Interviewer: A tryptophan sits in a loop near the end of our target, a DUF469 domain-containing protein from Betaproteobacteria.

The target sequence is: MLTSLSARKLARLNRRQRKKRHVAEFQELGFALSVSFHTPLDEAARDAYFDALIGTVEGLGLAYGGGDTGGFVTVSGRGSVSPAQRDSLLAWLRGWPAVAEARAGDWQDAWYGWN

The starting 64-residue minibinder is: KLIQVELSRNPADELFEILEKFGLTLLKYKERKSGSFILYFKTPNGEYKVIIATKEKFPLPFEV

Predicted complex (target, then binder):
Amino acid sequence: MLTSLSARKLARLNRRQRKKRHVAEFQELGFALSVSFHTPLDEAARDAYFDALIGTVEGLGLAYGGGDTGGFVTVSGRGSVSPAQRDSLLAWLRGWPAVAEARAGDWQDAWYGWN
Amino acid sequence: KLIQVELSRNPADELFEILEKFGLTLLKYKERKSGSFILYFKTPNGEYKVIIATKEKFPLPFEV
């Protein structure tokens, strides 16, 4: 229902409404992040990892919600995560000594969680 | 289901309401002058999580 009504409703929305609702040309994409560690992090390692993760995410202009083994990544400002931002975050993760693997899922709608 | 929302008024009050609604234990909170903020919290399941966000783009902790 919403999908077919969304097409008719999208046709009626003006540019400002599409921007406010983050739909059509204003859709914003993010991705799910998955991380595994060589061994489970103890308290000190987790604190160090999160401190470094926070700094890296902020330095790339990104936002994040999740735990040590993964979460969801969006941009902190307007727009979608770029492939460059995604690849930079993955490269940083893969270089972190405790991290065994890091993987990004397919692009997903950052507001509604599906397309 | 929404993955994130805009916090529109007093972000501190809305953040407290979200933490209480989802049973989250706030461990650290930091707000940048830029308007970005960091929440470090523990879920009811005992998992440790972080939110790095702004009031314009706040991820909902619906997995907690």

How should we read the comparisons?

Designer: Every structure and binding outcome here is a computed estimate, plausible but unmeasured. Each round compares one binder substitution with the parent, the best design so far, and only improvements carry forward.

Interviewer: K57→H: keep or toss, binding-wise?

Designer: Toss; predicted binding worsens sharply. This loop lysine forms a salt bridge with target E28, rests against W111 and hydrogen-bonds to the backbone of V75, G77 and G79. Histidine yields no reliable complex, probably because it lacks the reach and steady positive charge.

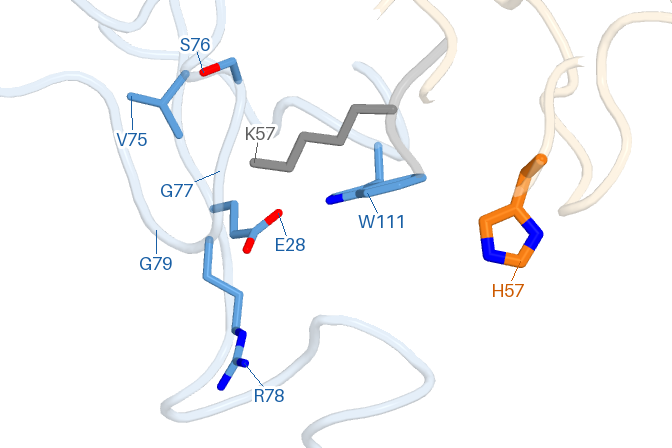
K57→H overlaid on the parent's pose, with the old side chain gray, the new one orange, and target residues including E28, G77 and W111 blue. Throughout, dashed lines are the polar contacts of just the one model drawn; the discussion ignores those that don't recur across predictions.

Interviewer: Is E6→K enhancing, neutral or detrimental?

Designer: Neutral for predicted affinity. Both loop residues only graze target W111, so reversing the charge seems to add little in this parent.

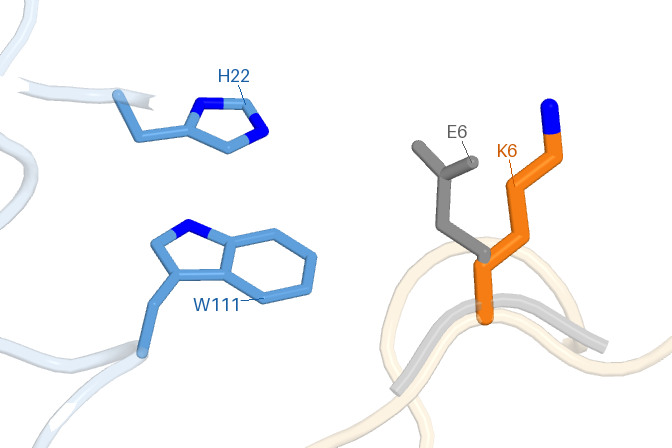
E6→K beside target H22 and W111.

Interviewer: Quick check on I38→R: gain, loss or wash?

Designer: A predicted loss. On the binder's second strand, arginine retains isoleucine's contact with target I54 and adds a salt bridge to E58. That apparently doesn't compensate for putting a charge against a hydrophobic patch of helix.

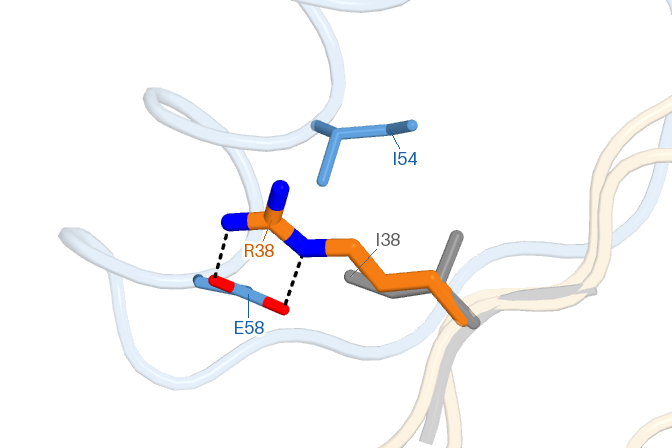
I38→R with target I54 and E58.

Interviewer: Keep or toss Y40→I?

Designer: Either; modelled binding is about the same, so the parent stays. This second-strand tyrosine hydrogen-bonds to target R46 and D47 and lies against F50. Isoleucine retains only the F50 contact, suggesting those bonds contribute little.

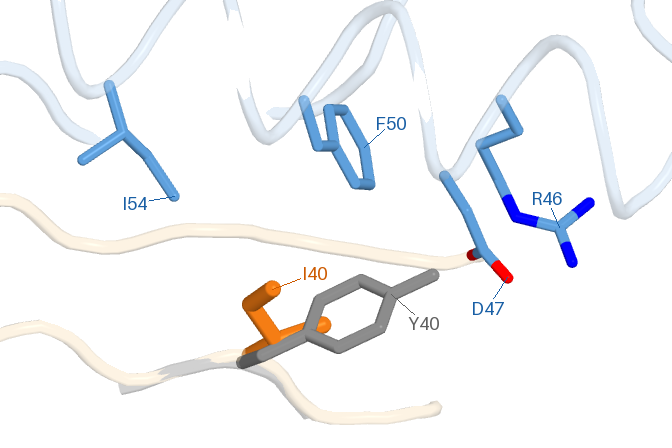
Y40→I with target R46, D47, F50 and I54.

Interviewer: How would you classify P59→Y?

Designer: Detrimental, in the prediction. The loop proline sits against target G65, and tyrosine reaches F72 as well. The extra contact doesn't explain the decline, though losing proline's rigidity might.

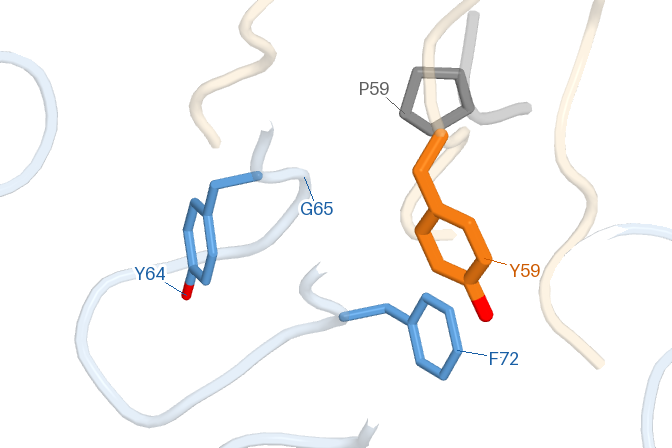
P59→Y near target Y64, G65 and F72.

Interviewer: Gain, loss or wash for K57→G?

Designer: A large computed loss, with no dependable binding pose. Glycine removes the side chain that links target E28 to the backbone around G77. Together with histidine, it suggests this site needs a long, positively charged residue.

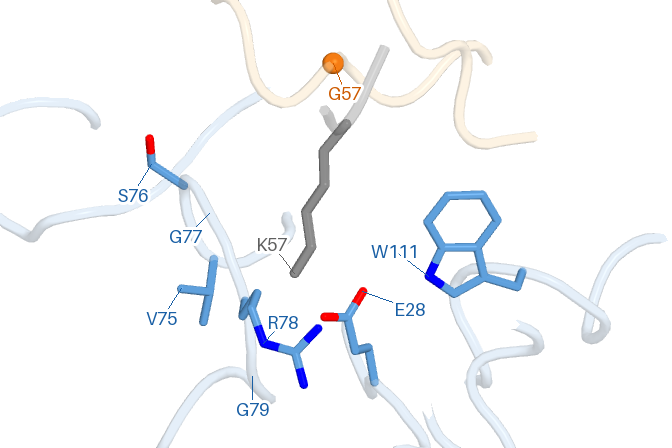
K57→G with target E28, V75 through G79, and W111.

Interviewer: Would you keep I51→Q?

Designer: Toss it; binding is predicted to be far worse, and the binder's placement becomes uncertain. This third-strand isoleucine only brushes target Y64 and G65, so direct contacts don't explain it. It may support the binder's own fold.

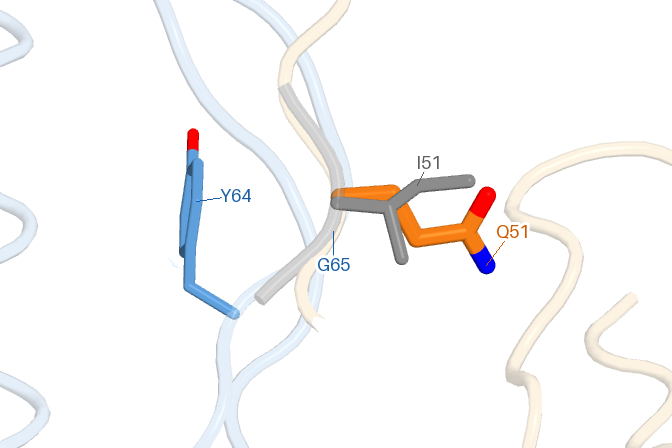
I51→Q beside target Y64 and G65.

Interviewer: What is the effect of L2→I on affinity?

Designer: Detrimental, as modelled. In the binder's opening loop, leucine touches target Y112, whereas isoleucine meets W114. Branching closer to the backbone may fit less well here.

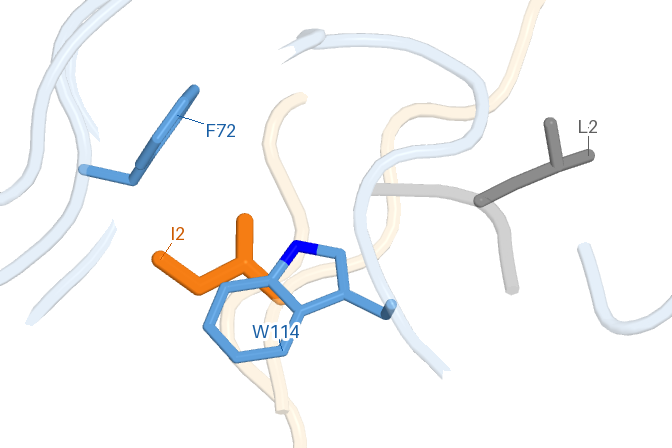
L2→I with target F72 and W114, the parent overlaid on the new pose.

Interviewer: Quick check on I38→E?

Designer: A predicted loss. Glutamate still touches target I54, but the pose moves and binder I3 loses its backbone bond to target W111. Both charges have now fared worse than isoleucine, which points to a hydrophobic preference.

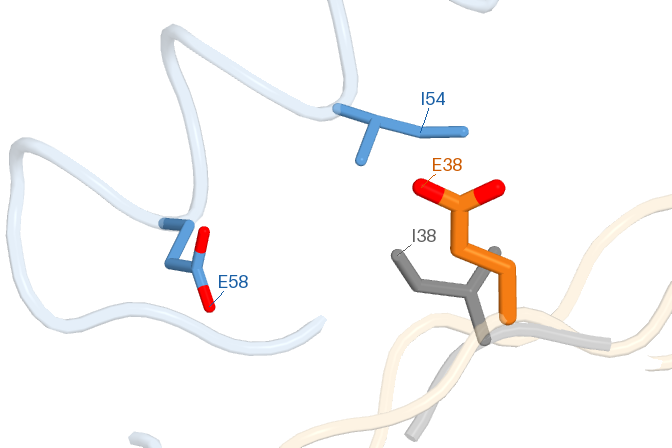
I38→E with target I54 and E58.

Interviewer: V5→E: keep or toss?

Designer: Toss; expected binding falls steeply, and no convincing complex emerges. The loop valine hardly meets target W111, so its contacts offer little explanation. Perhaps a charge disturbs the loop's own packing.

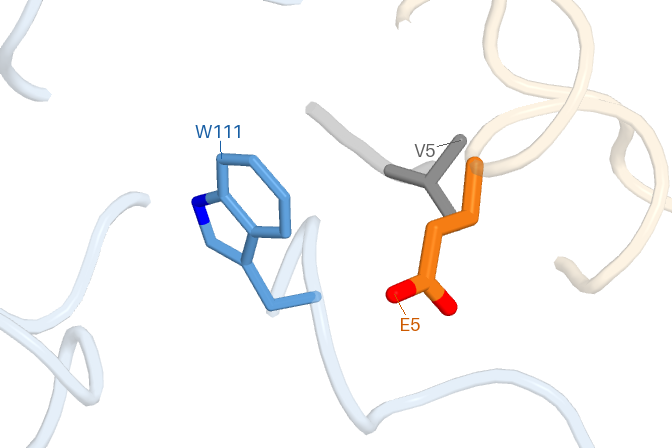
V5→E near target W111.

Interviewer: Is I3→Q enhancing, neutral or detrimental?

Designer: Strongly detrimental to predicted affinity. This loop isoleucine nestles among target F72, A110, W111 and G113, and shares a backbone hydrogen bond with W111. Glutamine retains only the packing against W111, and the binder shifts. A polar amide probably suits these aromatic surroundings poorly.

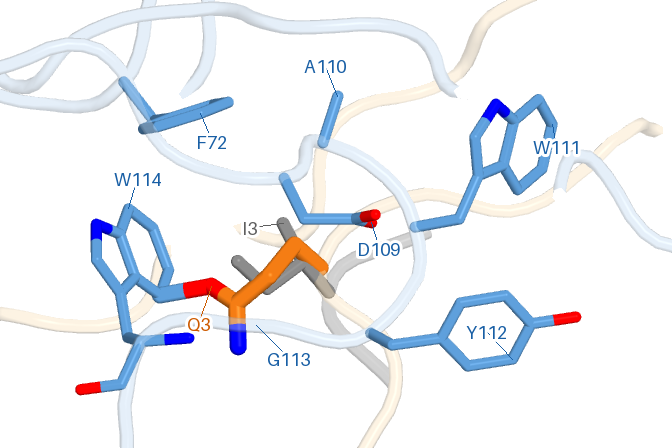
I3→Q with target F72 and D109 through W114.

Interviewer: Y48→I: gain, loss or wash?

Designer: A large predicted loss, leaving no trustworthy pose. The third-strand tyrosine lies against target R46. An aromatic ring offers arginine a broad, electron-rich face, which isoleucine presumably cannot replace.

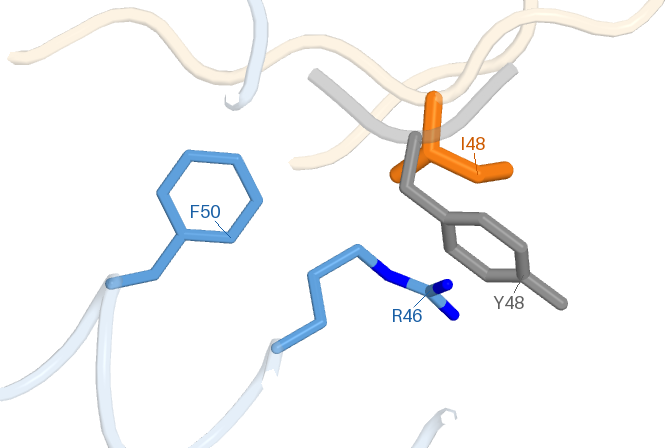
Y48→I beside target R46 and F50.

Interviewer: Keep or toss Y40→N?

Designer: Either; computed binding is essentially unaffected, and the parent stands. Asparagine gives up tyrosine's hydrogen bonds and only skims target F50 and I54. With two dissimilar replacements tolerated, this position looks permissive.

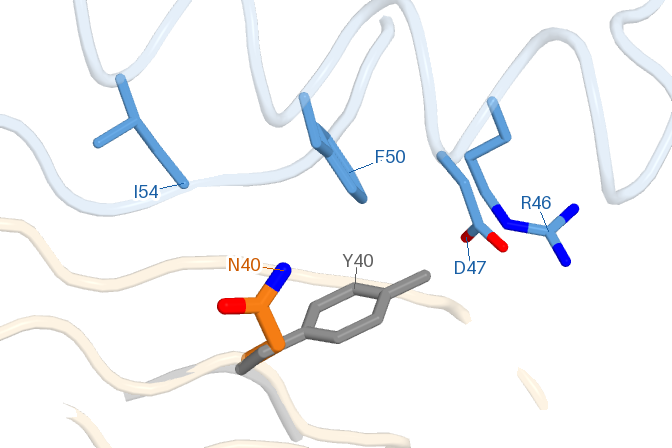
Y40→N with target R46, D47, F50 and I54.

Interviewer: How do you classify Q4→I?

Designer: Enhancing, by prediction, so this becomes the parent. The loop glutamine touches target A110 and W111 and hydrogen-bonds to the A110 backbone. Isoleucine trades that bond for wider packing that takes in F72 and T74, and a hydrophobic side chain likely suits this patch better. Elsewhere, binder P61 settles against target G65 and G66, while binder I3 loses its F72 contact and its backbone bond to W111.

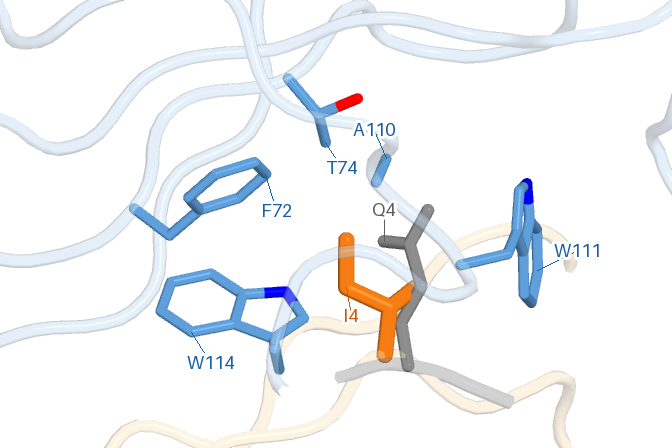
Q4→I among target F72, T74, A110, W111 and W114.

Interviewer: And E6→K on this parent: gain, loss or wash?

Designer: A predicted gain, and it carries forward. Where glutamate scarcely reaches target W111, lysine lies against the ring and hydrogen-bonds to H22. Binder P59 also picks up target W114. The same substitution is neutral alongside binder Q4, so I4 may position the loop where lysine can be useful.

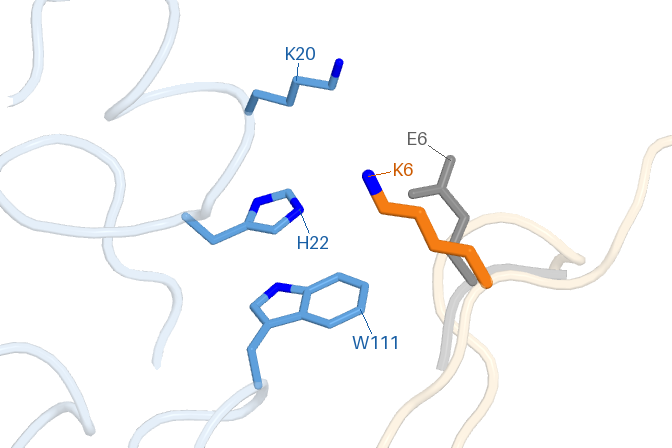
E6→K with target K20, H22 and W111.

Interviewer: Do we keep K49→Y?

Designer: Toss it; modelled binding worsens. Either residue on the third strand contacts target G66, so the ring adds no new partner. Binder P59 also loses target W114, which may contribute.

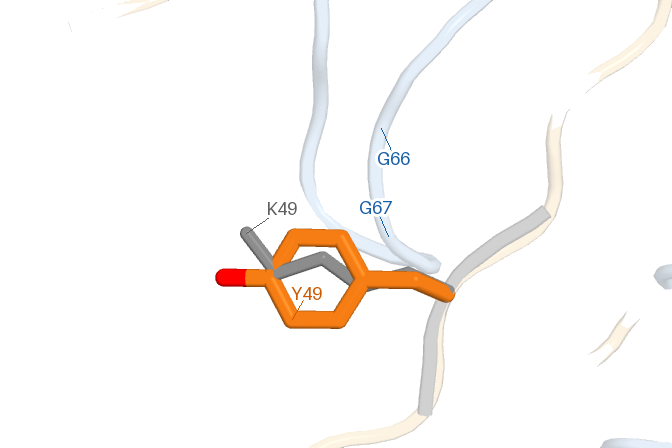
K49→Y beside target G66 and G67.

Interviewer: Enhancing, neutral or detrimental for P61→Y?

Designer: Strongly detrimental, as computed. The loop proline fits against target G65 and G66, while tyrosine goes to G71 and F72. The binder moves, and its I4 loses target F72 and A110. Glycines leave the target's backbone exposed, and compact proline probably covers it better.

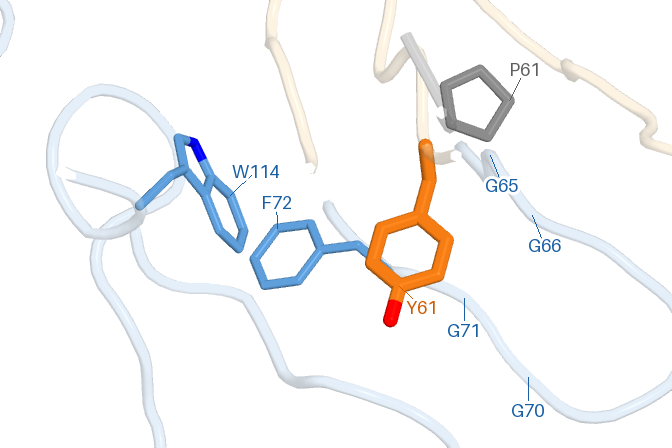
P61→Y with target G65, G66, G71, F72 and W114.

Interviewer: Quick check on I52→L?

Designer: A predicted loss. On the third strand, both isomers contact target I54, V57 and E58 and pair with the Y64 backbone, so the local contacts don't explain it. Binder P59 again loses target W114, hinting that side-chain shape affects the wider fit.

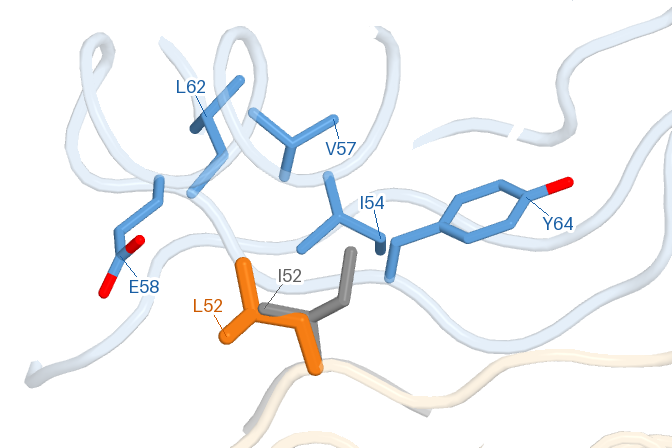
I52→L with target I54, V57, E58 and Y64.

Interviewer: Which design comes out best overall?

Designer: The one carrying Q4→I/E6→K. It is predicted to bind far better than the start, with a confidently modelled interface.

Its sequence is: KLIIVKLSRNPADELFEILEKFGLTLLKYKERKSGSFILYFKTPNGEYKVIIATKEKFPLPFEV

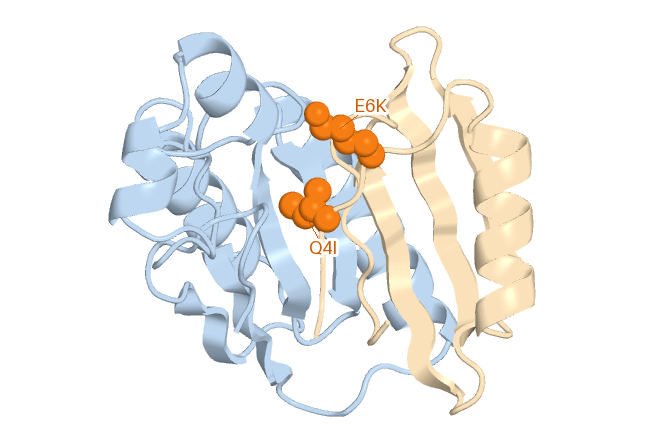
The final complex, with the target pale blue, the binder pale orange and the Q4→I/E6→K side chains as orange spheres.

Interviewer: So what does this target want from a binder?

Designer: The predictions favor a strand that pairs with the target's backbone, binder V50 with G66 and binder I52 with Y64. Those two side chains and binder I38 make a hydrophobic face against the target helix around I54, with isoleucine preferred to leucine at 52. Nearby, target R46 appears to want an aromatic partner at binder position 48.

Around target W111, they favor hydrophobic I4 together with K6, plus K57 reaching target E28 and the loop backbone. Compact prolines at binder positions 59 and 61 suit the target's glycine-rich strand, while position 40 tolerates variety.

They argue against charge at binder position 38, tyrosine at 49, 59 or 61, isoleucine at 2, and shorter, uncharged residues at 57. They also disfavor polar replacements for binder I3, V5 and I51, even though the last two make little contact with the target.